# Side-chain replacements in a minibinder against a GspH/FimT family protein

The starting design is a 66-residue minibinder that lays two helices against a GspH/FimT family protein from Enterobacterales. Every structure here is computed, and every gain, loss or tie is likewise a computational estimate, not a measurement.

Target sequence: FGQQLKALVDYGSDRAVLDGNIVGLVMTADKYRLVTLEDKNGERHWVSLSAGRITTRGDFPPEMHVSLTPQRLAATVTSEPQVLFLPDGEISRFTLALQSRDNAHHFRVVSQG

Starting binder sequence: QRRRREYARRLNQILFSFHDENQRLRRELEKNPGDPEAERRYRRDFRRAVRRLKRQIRRLFRLFEQ

Here is the predicted structure of the unmutated complex.
């Protein structure tokens, strides 16, 4: 699973650069998805990133506990991204930690910014 | 809870502002397809918009750091 998440982060960054847009990663305790902004009926919305053959959303494994630092925002609104991929290739600073319930496995994804 | 909502509101303002400017810059570029001066202007303004975006995000993160 960790390999899939790393690939997702890399894809998000690549799309932000190629499209010249902000891409975001929205995470809850059990789900994740890449998003981008679109104009819809005069309003701006975070919408799921469309990727054809590449999966840009999914579920965290059910046996995993997910945490995100810095704590500025475990989201108070699930539609808003916690990780930002900027159009110049910069990724916002974060550490995502996944730990199995039996504490046998850890996985961390880190961006220094 | 109210602090998290304020963070989200401010972040959206920053991101939506960049989105709107980016769309405006693209529209201006499309008015003059193939024009080297229009392309240079677009790249300059896009770079400035990205720098502003990054500065605003970093300032926001410092304010809400724990």

The binder's first helix crosses the target's strand residues Leu37, Asp39, Arg44, Trp46 and Leu84 and reaches the loop running from Gly20 to Ile22. Its second helix rests mainly on target loops, including the stretch from Leu86 to Glu90. Each mutant is built on the best design so far, called the reference, and compared with it.

## D20S

Can the D20S mutant out-bind the starting design?

No, it is predicted to fall short. In the first helix, the binder's Asp20 forms a salt bridge with the target's Arg44, despite lying near the negative Asp39. Short, neutral serine keeps no steady contact, and hydrogen bonds from the binder's His19, Asn22 and Arg26 also disappear. The salt bridge seems worth the nearby repulsion, so Asp20 stays.

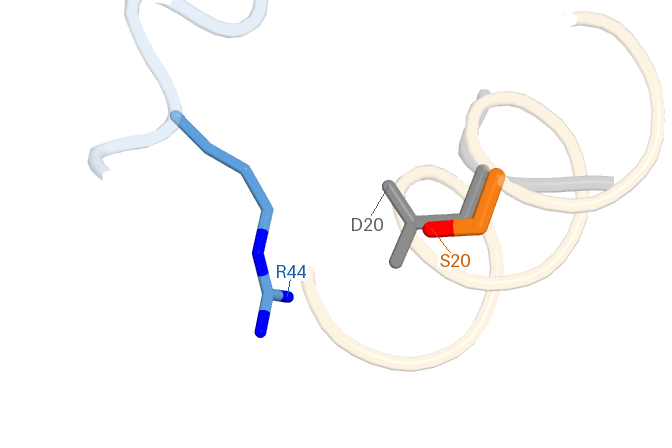
D20S beside the target's Arg44, with the old side chain in gray, the new one in orange and the target in blue. Only one of the repeated predictions is pictured each time, with dashes for its possible hydrogen bonds; the text follows the consensus of the predictions, so the two can differ.

## R4A

Does R4A weaken or strengthen the binder's grip?

Neither: the modelled grip is essentially unchanged. The binder's Arg4, near the start of the first helix, leans on the target's Thr76, while alanine meets Ala75 instead. The long, charged side chain apparently adds little here. A tie leaves the reference as it is.

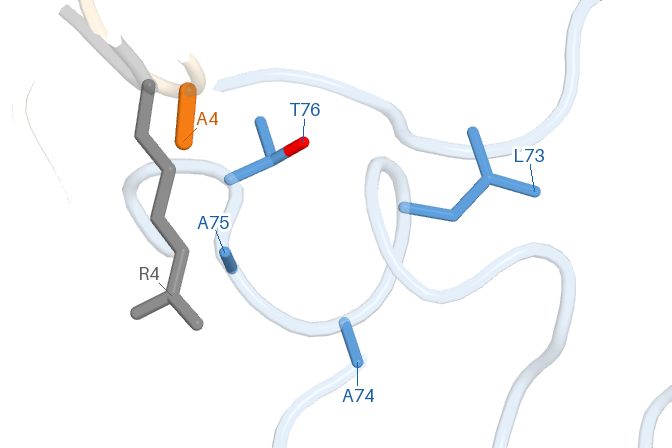
R4A with the target's Leu73, Ala74, Ala75 and Thr76.

## F18M

Does binding drop with F18M?

Yes, predicted binding drops steeply. The binder's Phe18, in the first helix, rests against the target's Ile22 and Pro87. Methionine keeps Ile22 but loses Pro87, and the binder's Asn22 and Arg26 give up hydrogen bonds to the Gly20–Asn21 loop. A flexible chain probably cannot supply the broad face that an aromatic ring offers a proline. Phe18 is retained.

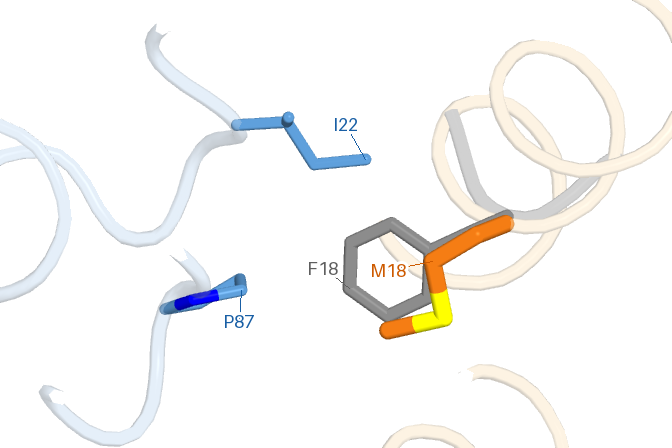
F18M with the target's Ile22 and Pro87.

## L53K

Does L53K favor or disfavor binding?

It strongly disfavors binding in the prediction. The binder's Leu53, in the second helix, makes a hydrophobic contact with the target's Ile22. With lysine there is no reliable bound arrangement, so new contacts cannot be described. Burying a charge in nonpolar surroundings is a plausible cause, and the mutant is set aside.

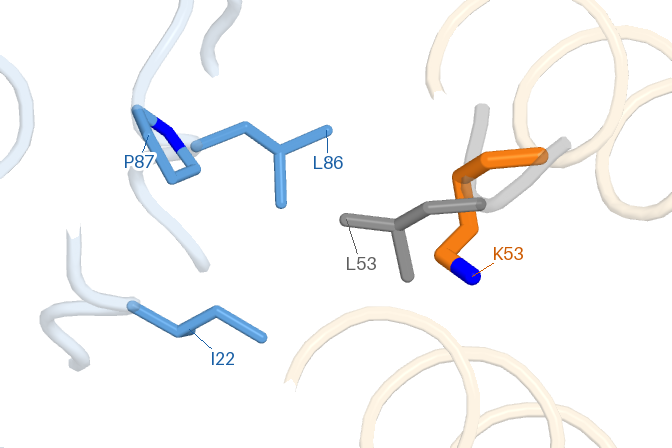
L53K with the target's Ile22, Leu86 and Pro87.

## A8L

Is the A8L mutant better, worse or the same as the reference?

Better, by the computed estimate. Position 8 lies in the binder's first helix, where alanine and leucine alike only graze the target's Glu80. Leucine offers more nonpolar surface, but the contacts do not explain the gain. A8L is carried forward as the new reference.

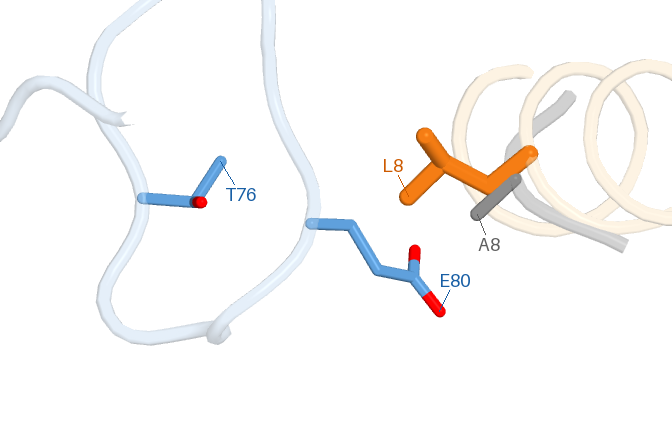
A8L with the target's Thr76 and Glu80.

## Y7F in the A8L background

Does binding get worse or better with Y7F?

Worse, the prediction suggests. The binder's Tyr7, in the first helix, lies against the target's Arg72 and hydrogen-bonds to it. Phenylalanine, which lacks the hydroxyl, touches Arg72 and Leu73 but makes no such bond. The binder's Phe61 also leaves the target's Arg72 and Ser92. The hydroxyl appears useful in this arrangement, and the reference keeps it.

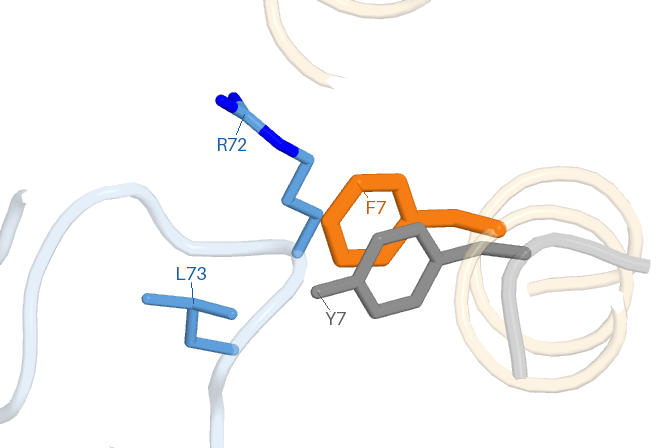
Y7F with the target's Arg72 and Leu73.

## L15S

Can the L15S mutant out-bind the reference?

Yes, it is predicted to. The binder's Leu15, midway along the first helix, touches the target's Ile22, Trp46 and Leu84, whereas serine touches only Trp46. The helix's other contacts shift: Leu8 reaches the target's Gln82, Arg4 meets Arg72, Asn12 loses its hydrogen bond to Glu80, and Tyr7 trades Arg72, hydrogen bond included, for Gln71.

Giving up hydrophobic contact usually costs something, but a smaller side chain may let this helix settle more comfortably. L15S joins A8L in the reference.

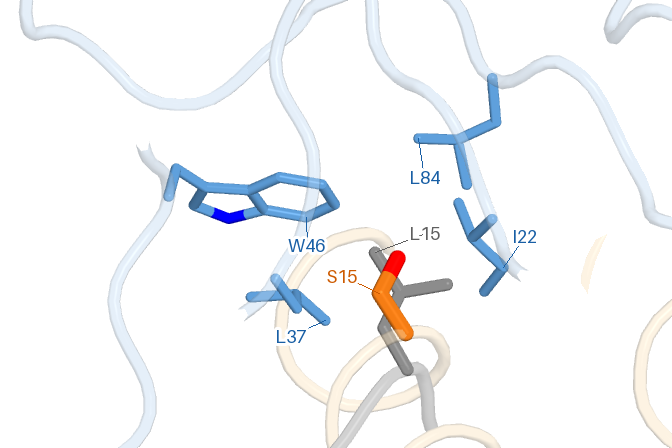
L15S with the target's Ile22, Leu37, Trp46 and Leu84.

## F18S

Does F18S weaken or strengthen the grip?

It weakens the modelled grip. Where the binder's Phe18 spans the target's Ile22 and Pro87, serine merely brushes Ile22. The binder's Asn22 also loses its hydrogen bonds to the target's Gly20 and Asn21. As with methionine, losing Pro87 goes with a looser hold on that loop, which suggests the ring steadies this region. The reference is unchanged.

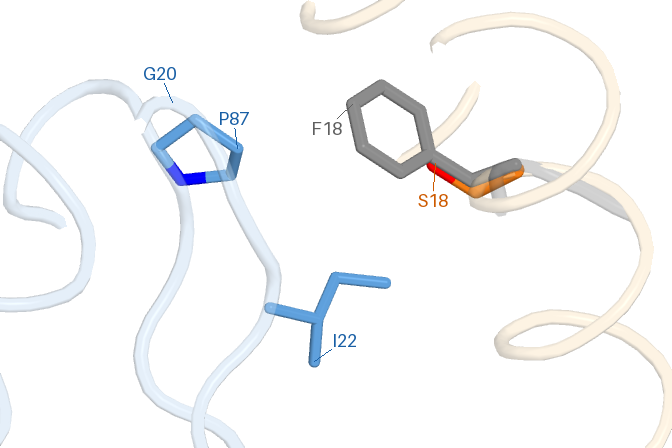
F18S with the target's Gly20, Ile22 and Pro87.

## L8H

Does binding drop with L8H?

Yes, it drops in the prediction. The binder's Leu8 now sits against the target's Gln82. Histidine keeps that contact, adds Leu73 and hydrogen-bonds to the backbone of Arg72, while the binder's Tyr7 moves from Gln71 to Arg72 and Leu73. The added contacts do not account for a loss, though a polar ring may cost more to shield from water. Leu8 remains.

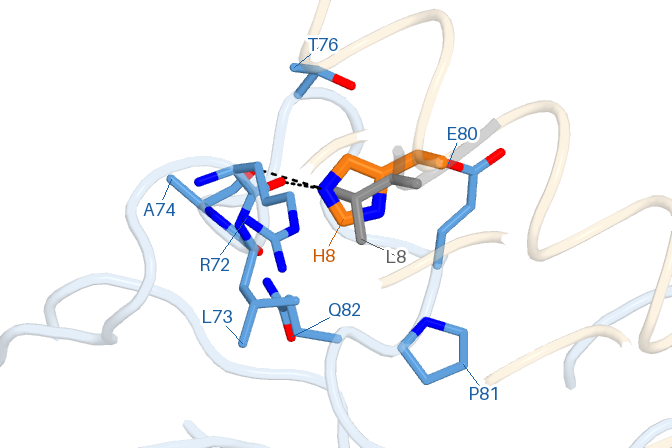
L8H with target residues including Arg72, Leu73, Glu80 and Gln82.

## F61W

Does F61W favor or disfavor binding?

It is expected to disfavor binding. Late in the second helix, the binder's Phe61 lies against the target's Pro70 and Arg93, and tryptophan meets the same partners. The larger ring may fit less well, but the contacts reveal no cause. Phenylalanine is kept.

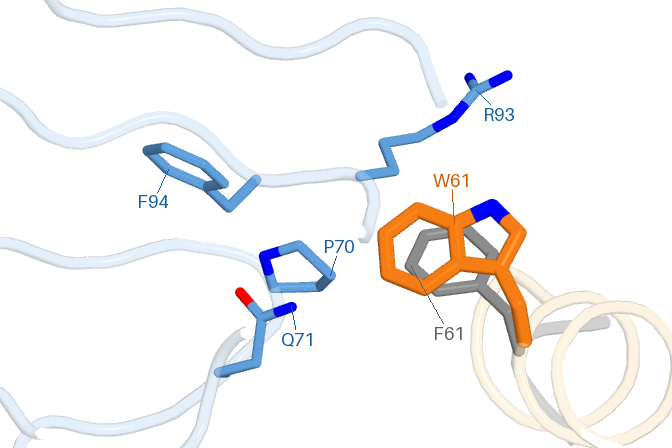
F61W with the target's Pro70, Gln71, Arg93 and Phe94.

## Y7F in the A8L and L15S background

Is Y7F better, worse or the same as the current reference?

Better, as computed. Since L15S, the binder's Tyr7 has rested on the target's Gln71 without a hydrogen bond to Arg72. Phenylalanine only skims Gln71, and the binder's Phe61 gains contact with the target's Ser92.

The replacement that failed earlier probably costs less now because the hydroxyl has no bond to lose, although the source of the gain is less clear. Y7F enters the reference alongside A8L and L15S.

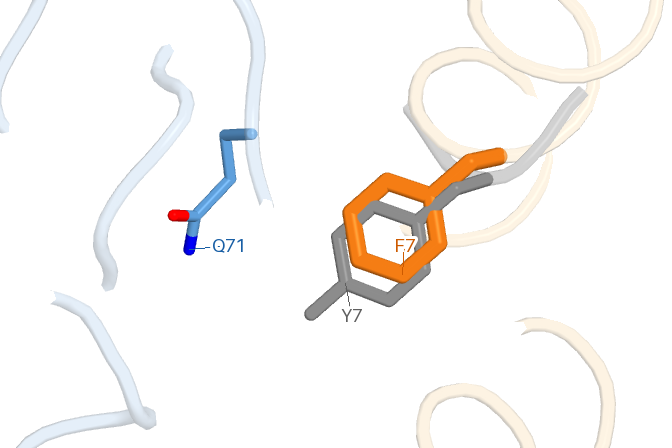
Y7F with the target's Gln71.

## L11P

Does binding get worse or better with L11P?

Much worse, most likely, going by the prediction. The binder's Leu11 presses against the target's strand residue Leu84, which proline hardly reaches. Other contacts rearrange, and the binder's Lys54 loses its salt bridge to the target's Glu90. Proline also lacks the backbone NH that a helix needs, so it may distort the first helix as well as remove a hydrophobic contact. Leu11 stays.

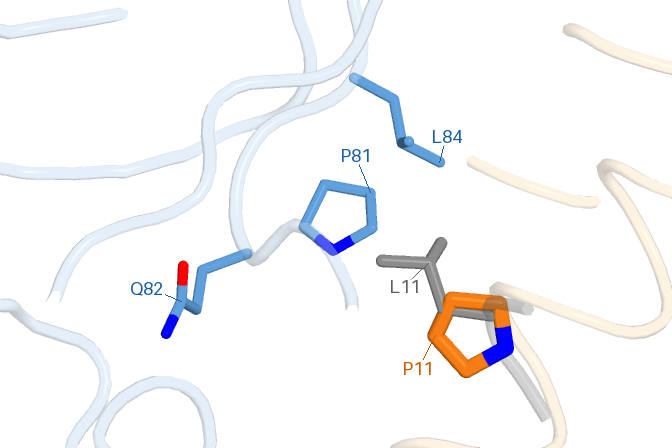
L11P with the target's Pro81, Gln82 and Leu84.

## D20E

Can the D20E mutant out-bind the reference?

No, it falls short in the calculation. Glutamate keeps the charge of the binder's Asp20 but loses the salt bridge, making only glancing contact with the target's Arg44. The binder's His19 also sits less closely against the target's Asp39. Taken with D20S, this suggests the site needs both a negative charge and aspartate's shorter reach. Asp20 is retained.

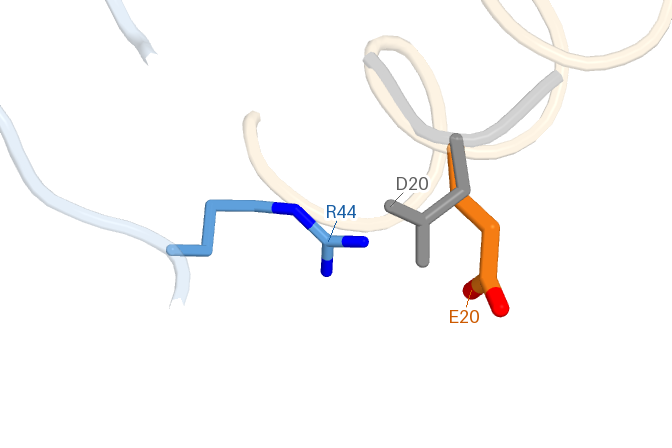
D20E with the target's Arg44.

## K54R

Does K54R weaken or strengthen the grip?

Neither, as the predicted grip is about the same. The binder's Lys54, in the second helix, forms salt bridges with the target's Asp88 and Glu90. Arginine keeps the bridge to Asp88 and lies along Leu86 and Glu90. Either positive side chain seems to suit this acidic loop, and the reference keeps lysine.

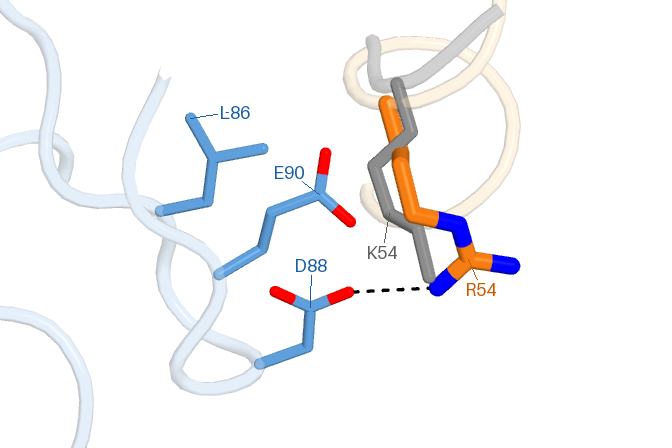
K54R with the target's Leu86, Asp88 and Glu90.

## S15Q

Does binding drop with S15Q?

Yes, modelled binding drops sharply. The binder's Ser15 touches only the target's Trp46, while glutamine also reaches Ile22 and Leu84, as leucine did. Meanwhile the binder's Leu53 and Phe61 lose the target's Leu86 and Pro70, respectively. Both larger residues fare worse than serine, which points to limited room, and glutamine may pay further for placing an amide among hydrophobic groups. Ser15 remains.

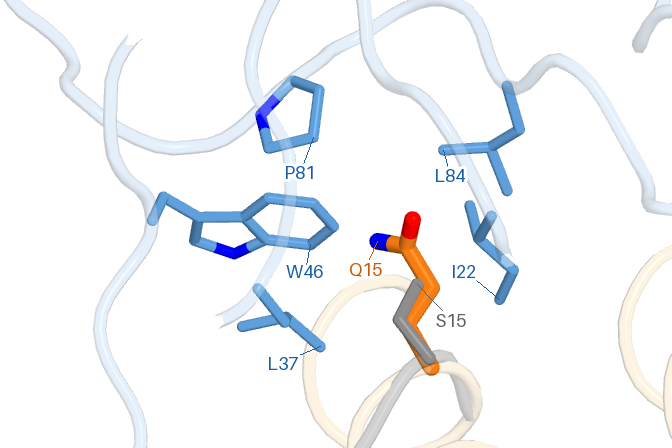
S15Q with target residues including Ile22, Trp46 and Leu84.

## R4W

Does R4W favor or disfavor binding?

It does neither in the prediction. The binder's Arg4 now lies against the target's Arg72, bringing positive charges together. Tryptophan removes that pairing and spreads over Pro70, Gln71 and Arg72, while the binder's Phe61 loses the target's Ser92. With alanine also tying earlier, position 4 looks tolerant. The reference does not change.

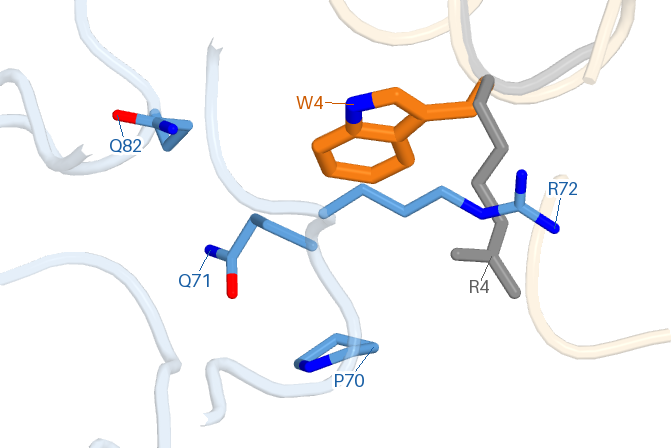
R4W with the target's Pro70, Gln71, Arg72 and Gln82.

## F16R

Is the F16R mutant better, worse or the same as the reference?

Worse, by the computed estimate. The binder's Phe16, in the first helix, covers the target's strand residues Leu37 and Arg44. Arginine loses Leu37 and brings its positive charge close to Arg44. Lost hydrophobic contact and added repulsion probably both contribute, and Phe16 is kept.

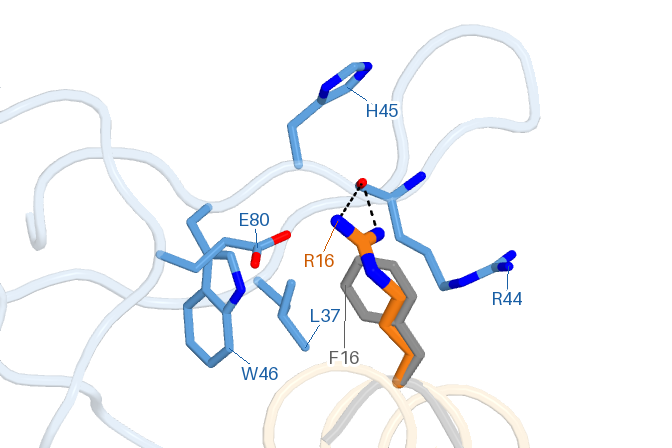
F16R with target residues including Leu37, Arg44 and Trp46.

## N12P

Does binding get worse or better with N12P?

Worse, the prediction suggests. The binder's Asn12 hydrogen-bonds to the target's Trp46 and touches Glu80. Proline keeps only the Glu80 contact and may kink the first helix. The second helix's contacts shift too, with Phe46 leaving the target's Pro87 and Phe61 leaving Pro70. The missing bond and backbone strain cannot be separated here. Asn12 stays.

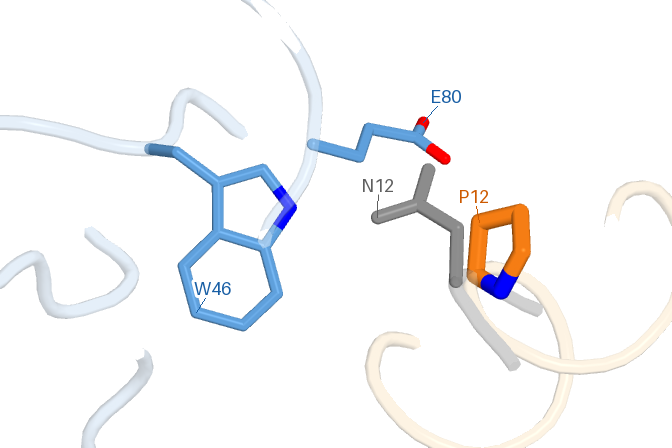
N12P with the target's Trp46 and Glu80.

## The resulting design

The best design overall carries Y7F, A8L and L15S. It is predicted to bind far better than the starting design, and its interface is modelled with confidence.

Final binder sequence: QRRRREFLRRLNQISFSFHDENQRLRRELEKNPGDPEAERRYRRDFRRAVRRLKRQIRRLFRLFEQ

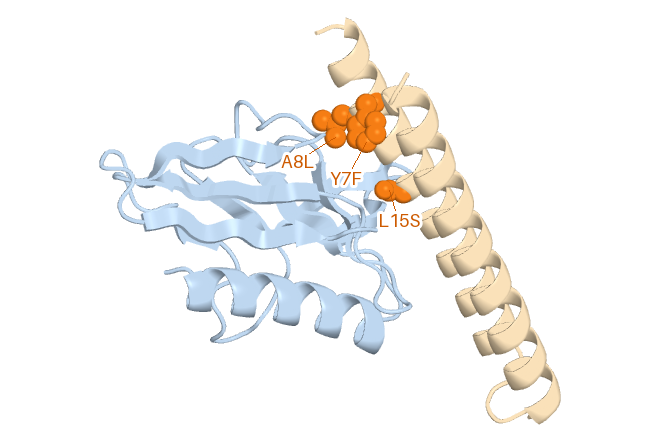
The final complex, with the target in pale blue, the binder in pale orange and the side chains that differ from the start as orange spheres.

## What this target wants from a binder

The predictions favor a hydrophobic center. The binder's Phe18 spans the target's Ile22 and Pro87, Leu53 meets Ile22 and Leu86, Leu11 meets Leu84, and Phe16 covers Leu37 and Arg44. At binder position 61, phenylalanine is preferred to tryptophan, and at position 8, leucine to alanine or histidine. Position 15, facing the target's Trp46, does best with a small serine.

Around this center, they favor well-placed polar groups on the binder: aspartate at position 20 for the target's Arg44, asparagine at 12 for Trp46, and lysine or arginine at 54 for Asp88 and Glu90. The binder's His19, Asn22, Arg26, Arg58 and Glu65 add hydrogen bonds or salt bridges, though their individual worth is untested. Position 4 accepts very different side chains. Position 7 depends on context, favoring tyrosine when it bonds to the target's Arg72 and phenylalanine when it does not.

The predictions disfavor proline at binder positions 11 and 12, positive charge at 16 and 53, loss of the ring at 18, and bulk at 15. They also caution against judging by contacts alone, since a side chain that touches more of this target can still lower predicted binding.